The target was an AlpA family transcriptional regulator from Roseobacteraceae.

Target sequence: MNSIHHTSKPWVDCPPSGRLLRPQEVFERTGLSRSQVYAMIADGNFPPFLKVSTRAAAMPEAWLECFVNDRAQAALMDIR

Starting antibody Fv, with heavy (HC) and light (LC) chains each numbered sequentially: VH: DVQLQESGPSLVKPSQTLSLTCSVTGDSITSDDWSWIRKFPGNRLEYMGFVDRDGDAYYNPSLKSRISITRDTSKNQYYLDLNSVTTEDTATYYCANDDGDYWGQGTLVTVSA VL: DIVLTQSPATLSVTPGNSVSLSCRASQSVFDHLHWYQQKSHESPRLLIKYADERASGIPSRFSGSGSGTDFTLSINSVETEDFGMYFCQQVWYAPSTFGGGTKLEIK

All structures and binding outcomes were computed predictions rather than measurements.

## Mutant 1

The LC A94Y mutant's predicted grip on the target was tighter than before. The alanine in CDR-L3 had only grazed target A42, whereas tyrosine lay against both A39 and A42. Its ring probably covered these small helical side chains better, offsetting the loss of contact between LC Y50 and target R34. This mutant became the incumbent.

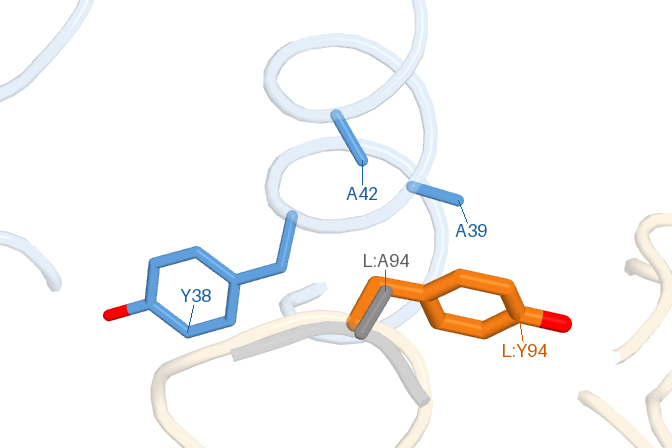
LC A94Y with target Y38, A39 and A42; close-ups show the old side chain in gray, the new in orange and target residues in blue. In every panel, a dashed line is a polar contact in that particular model; the description keeps to bonds found in a majority of the models.

## Mutant 2

With LC H32D, the binder was predicted to bind less avidly. The CDR-L1 histidine had stacked against and hydrogen-bonded to target Y38. Aspartate kept only the hydrogen bond and added a salt bridge to target R34. However, HC D98 and D99 lost their bridges to that arginine, and LC D31 lost a backbone bond to target R55. The new charge apparently displaced existing interactions, and it was not retained.

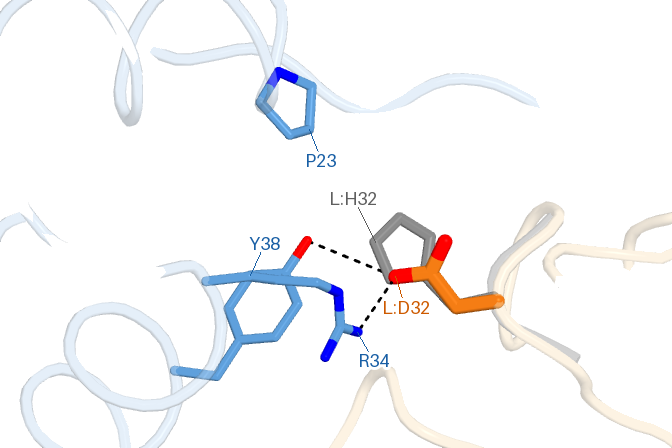
LC H32D with target P23, R34 and Y38.

## Mutant 3

For HC F50H, D52E and D99N with LC D31E, the predicted outcome was a large loss of affinity. The original residues had engaged target S35 and A39, Q36, R34 and R55, respectively. The mutant could not be placed reliably, so no single cause emerged, and the incumbent stood.

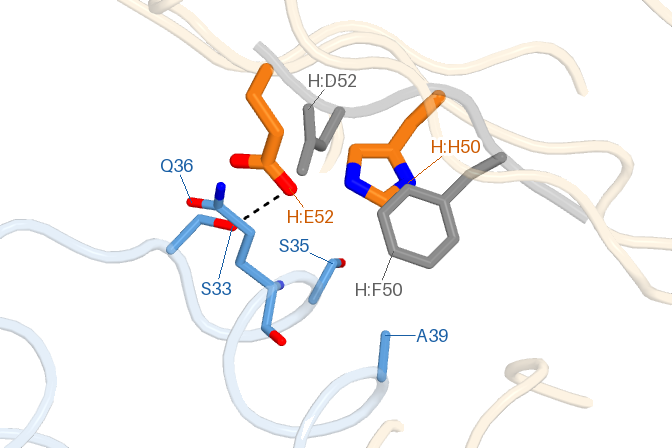
HC D52E and F50H with target S33, S35, Q36 and A39.

## Mutant 4

In the mutant combining HC D52E and D99Q with LC W92L, predicted binding was sharply diminished. The mutations lengthened a hydrogen-bond partner of target Q36, removed a charge paired with R34, and replaced the CDR-L3 ring covering target Y38, F49 and A57. No dependable binding mode remained, and the set was discarded.

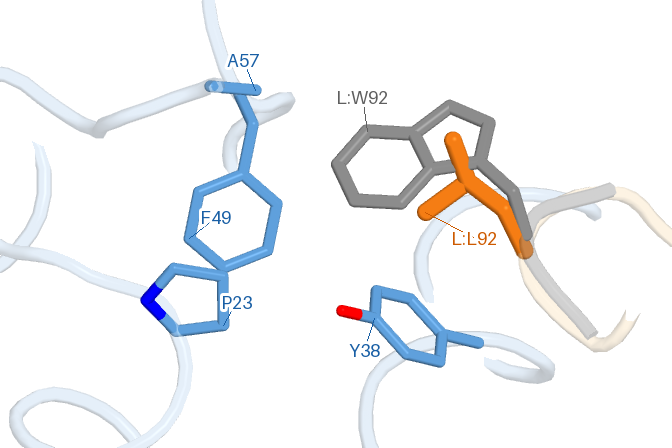
LC W92L, overlaid on the earlier design's pose, with target P23, Y38, F49 and A57.

## Mutant 5

Once HC D52F and D56T and LC H32D and Y93G were introduced, the binder was expected to bind far more loosely. Phenylalanine could not reproduce the hydrogen bond from HC D52 to target Q36, and LC H32 had contacted target Y38. The other two positions had made no stable contacts. The modelled complex was too uncertain to separate these effects, and none was kept.

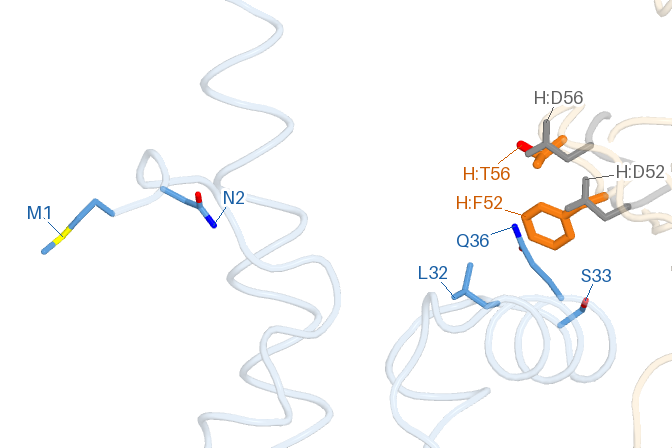
HC D52F and D56T with target M1, N2, L32, S33 and Q36.

## Mutant 6

HC D33Y was predicted to strongly disfavor complex formation. This CDR-H1 aspartate had hydrogen-bonded to target S33 and rested against S35, at the start of a helix. With tyrosine, no convincing complex was obtained, suggesting that a bulky, uncharged ring fitted this polar site poorly. The aspartate stayed.

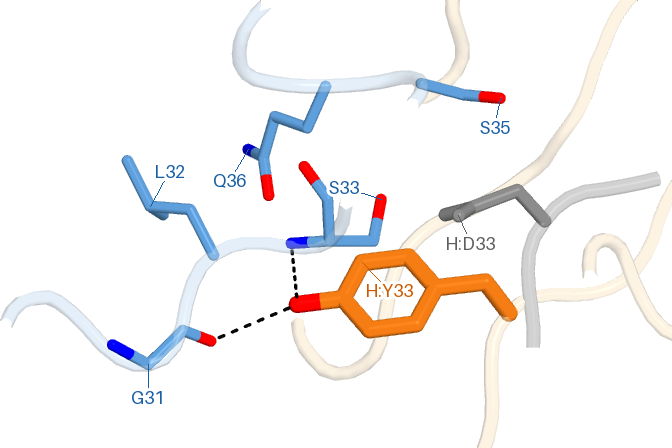
HC D33Y with target G31, L32, S33, S35 and Q36.

## Mutant 7

The mutant carrying HC D52S, Y58W and Y59S with LC H32D had a tighter predicted grip. In CDR-H2, serine preserved the hydrogen bond to target Q36. Tryptophan kept the tyrosine's contact with A39 and added a hydrogen bond to D43, plausibly through its indole NH. HC position 59 stayed clear of the target.

LC D32 gave up target Y38 and again took over R34 from HC D98 and D99, while HC R53 newly met target S33. Because LC H32D had been unfavorable alone, the HC mutations probably supplied or enabled the gain. All four entered the incumbent.

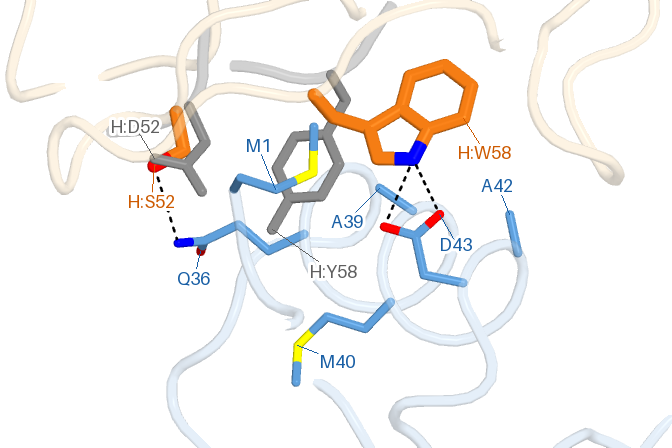
HC Y58W and D52S with target M1, Q36, A39, M40, A42 and D43.

## Mutant 8

With HC D33E, F50M and S52H and LC F30Y, the binder was expected to bind much less avidly. The HC residues had contacted target S33, S35, Q36 and A39, while LC F30 had lain against the loop residues K51, R55, A56 and A57. Both patches changed at once and no reliable arrangement was found, leaving the cause unresolved. The incumbent remained.

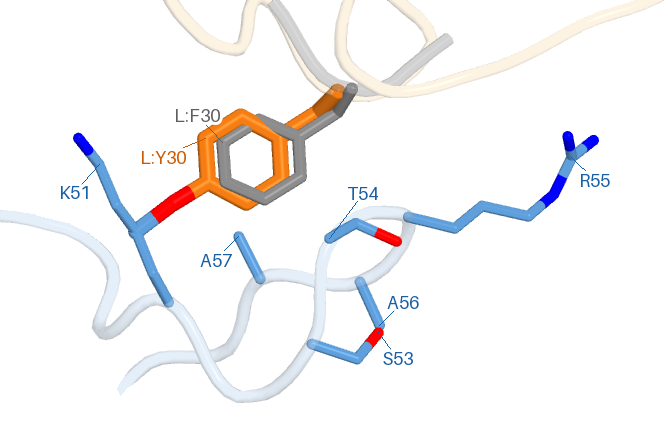
LC F30Y with target K51, S53, T54, R55, A56 and A57.

## Mutant 9

For HC F50Q and D54Q with LC F30W, the prediction was a large drop in affinity. The mutations made the cover over target S35 and A39 polar, altered a hydrogen-bond partner of Q36, and enlarged the ring beside the K51–A57 loop. Lost nonpolar contact or crowding may have contributed, but the mutant's placement was uncertain. It was dropped.

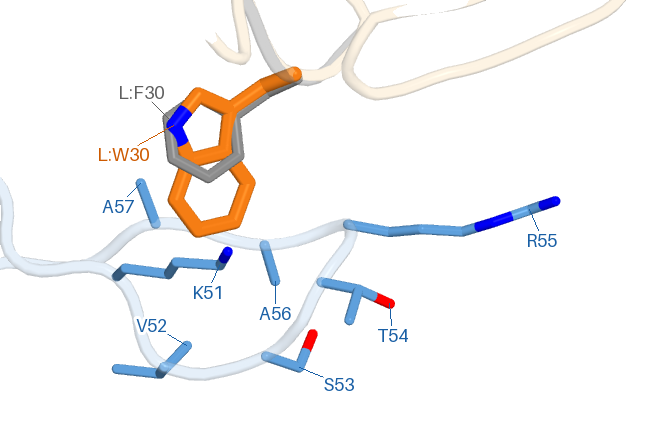
LC F30W, overlaid on the earlier design's pose, with target K51 through A57.

## Mutant 10

In the mutant with HC F50L and S59T and LC Y50L and V91I, predicted binding was diminished. HC L50 only brushed target S35, where phenylalanine had covered S35 and A39. LC L50 and I91 scarcely reached target R34, and the backbone hydrogen bond from LC V91 to it disappeared. HC T59 made no lasting contact. Looser packing probably outweighed new contacts with target A42 and Y38, and the incumbent stood.

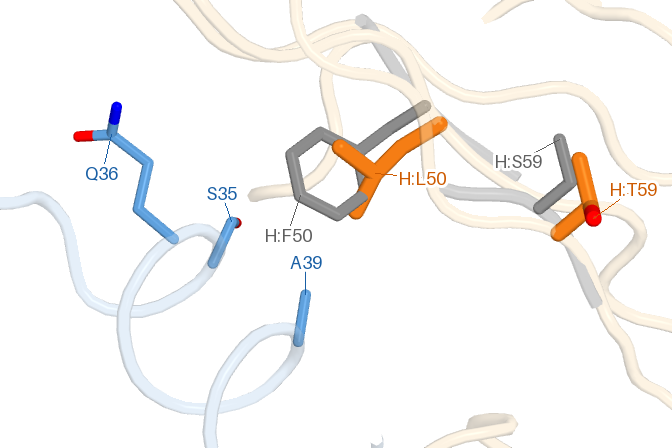
HC F50L and S59T with target S35, Q36 and A39.

## Mutant 11

With LC Y50V in place, the binder was predicted to bind about as before. The CDR-L2 tyrosine had leaned on target R34, which valine did not reach, while LC D31 gained a salt bridge to target R55. The ring therefore seemed dispensable, but the mutation was not adopted.

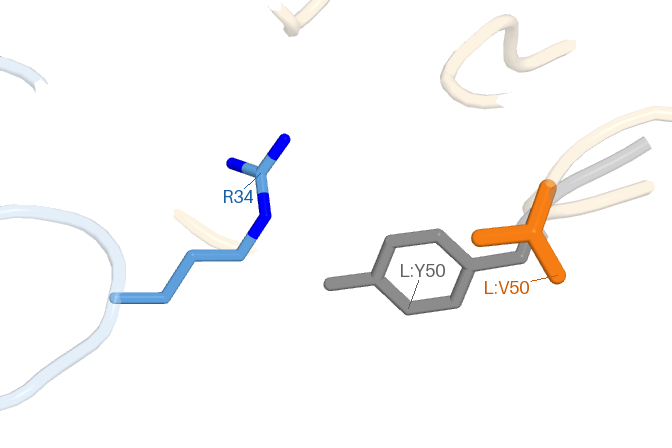
LC Y50V with target R34.

## Mutant 12

HC D33E with LC D32A, V91F and W92F likely left complex formation roughly unaffected. Glutamate kept the hydrogen bond to target S33 but not to S35. Alanine surrendered the salt bridge to target R34, and HC D99 resumed it, suggesting that either chain could supply the charge. LC F91 touched R34 without the backbone bond, and LC F92 preserved the tryptophan's contacts with target Y38, F49 and A57. The incumbent was retained.

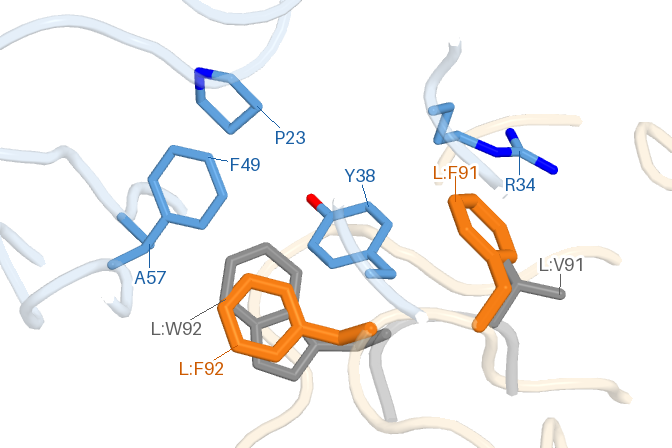
LC W92F and V91F with target P23, R34, Y38, F49 and A57.

## Mutant 13

The HC A57M mutant's predicted grip was essentially no tighter or looser than before. Neither side chain at this CDR-H2 position engaged the target consistently, which probably explained the indifference. Alanine was kept.

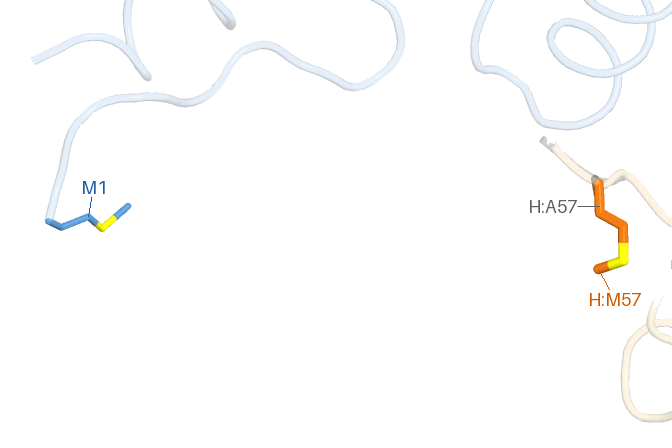
HC A57M with target M1.

## Mutant 14

With HC R53G and LC F30L and W92F, the binder was predicted to bind more avidly. Glycine gave up the contact with target S33. Leucine still met target K51, R55 and A57, though not A56, and LC F92 kept Y38 while exchanging F49 and A57 for K51.

Elsewhere, LC S28 gained a backbone hydrogen bond to target K51, LC D52 formed a salt bridge with R55, and HC F50 reached Q36, although a few contacts with R34 and S35 lapsed. The smaller side chains may have let the target loop settle better, but no mutation was isolated. All three joined the incumbent.

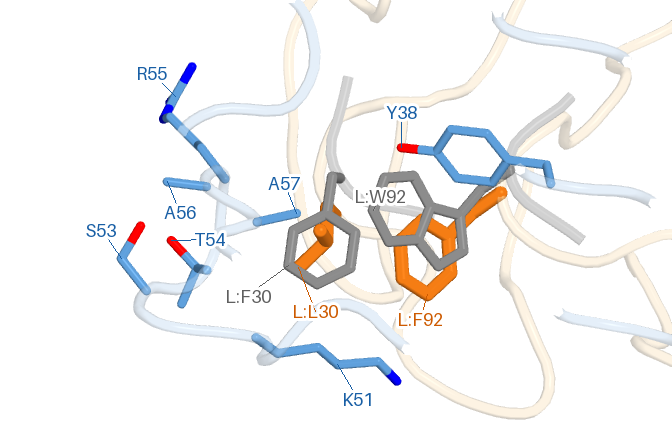
LC F30L and W92F with target Y38, K51, S53, T54, R55, A56 and A57.

## Mutant 15

For LC F92P, the predicted outcome was a loss of affinity. Proline still touched target Y38 but no longer K51. Its neighbors LC V91 and Y93 lost hydrogen bonds to target R34 and K51, respectively, and the R34 salt bridge passed from LC D32 to HC D99. Proline's constrained backbone may have reshaped CDR-L3, and new contacts between LC Y94 and target S35 did not compensate. Phenylalanine stayed.

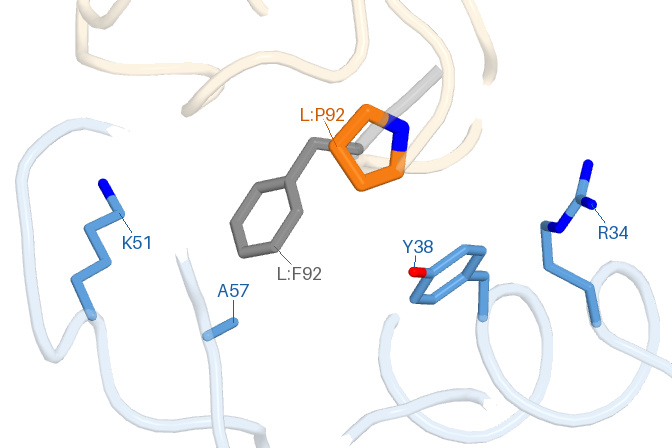
LC F92P with target R34, Y38, K51 and A57.

## Mutant 16

In the mutant combining HC D54Q and D98Y with LC D32E, predicted binding was greatly diminished. The three aspartates had bonded to target Q36, S35 and R34, respectively. Longer or bulkier replacements may have disrupted the polar contacts along this helix, although no trustworthy complex was available to show it. None was carried forward.

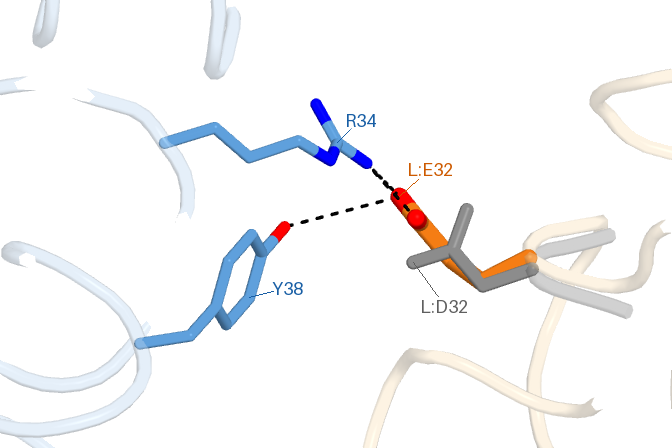
LC D32E with target R34 and Y38.

## Mutant 17

Once LC Y94N was introduced, the binder was expected to bind far more loosely, and it could no longer be positioned reliably. The tyrosine had covered target Y38 and A39, a surface that a short polar amide probably suited poorly. Lost ring contact alone might not explain so large a drop, since the starting design had alanine here. Tyrosine was retained.

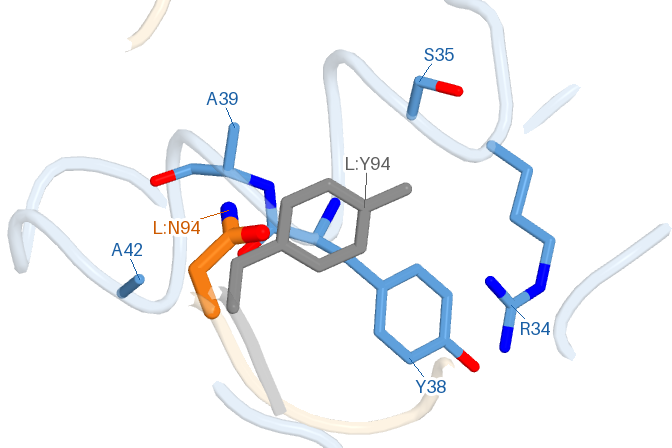
LC Y94N, overlaid on the earlier design's pose, with target R34, S35, Y38, A39 and A42.

## Final design

Mutant 14 was the best overall, with a confidently modelled interface and far stronger predicted binding than the start. It carried HC D52S, R53G, Y58W and Y59S, and LC F30L, H32D, W92F and A94Y.

Final sequence: VH: DVQLQESGPSLVKPSQTLSLTCSVTGDSITSDDWSWIRKFPGNRLEYMGFVSGDGDAWSNPSLKSRISITRDTSKNQYYLDLNSVTTEDTATYYCANDDGDYWGQGTLVTVSA VL: DIVLTQSPATLSVTPGNSVSLSCRASQSVLDDLHWYQQKSHESPRLLIKYADERASGIPSRFSGSGSGTDFTLSINSVETEDFGMYFCQQVFYYPSTFGGGTKLEIK

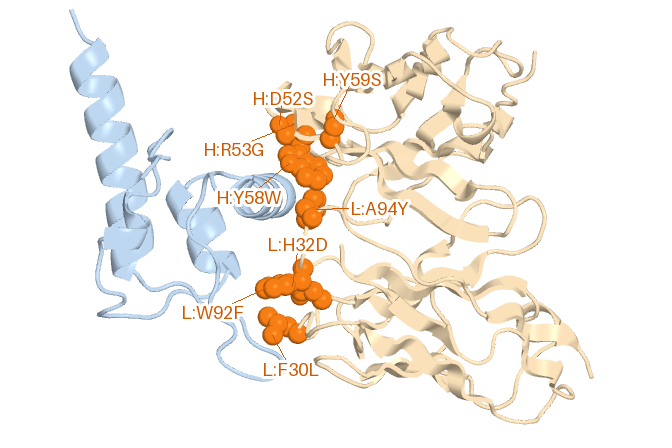
The final complex, with the target in pale blue, the binder in pale orange and side chains differing from the start as orange spheres.

## What the predictions favored

Around target S33, S35 and Q36, the predictions favored compact hydrogen-bonding side chains: HC D33, S52, D54 and D98. Further along the helix they favored aromatic rings, with HC F50 and W58 over A39, LC F92 and Y94 against Y38, and HC W58 also bonding to D43. Target R34 was best served by an acidic partner, from either LC D32 or CDR-H3. The K51–A57 loop was met by a moderately sized hydrophobe at LC 30, an acid at LC 52 for R55, and hydrogen bonds from LC S28, Y93 and framework S67 and G68.

The clearest mutations to avoid were HC D33Y, LC F92P and LC Y94N, along with LC H32D on its own. Replacing HC F50, or enlarging HC 52, HC 54 or LC 30, also accompanied predicted losses, but only in combinations, so the individual effects remained uncertain.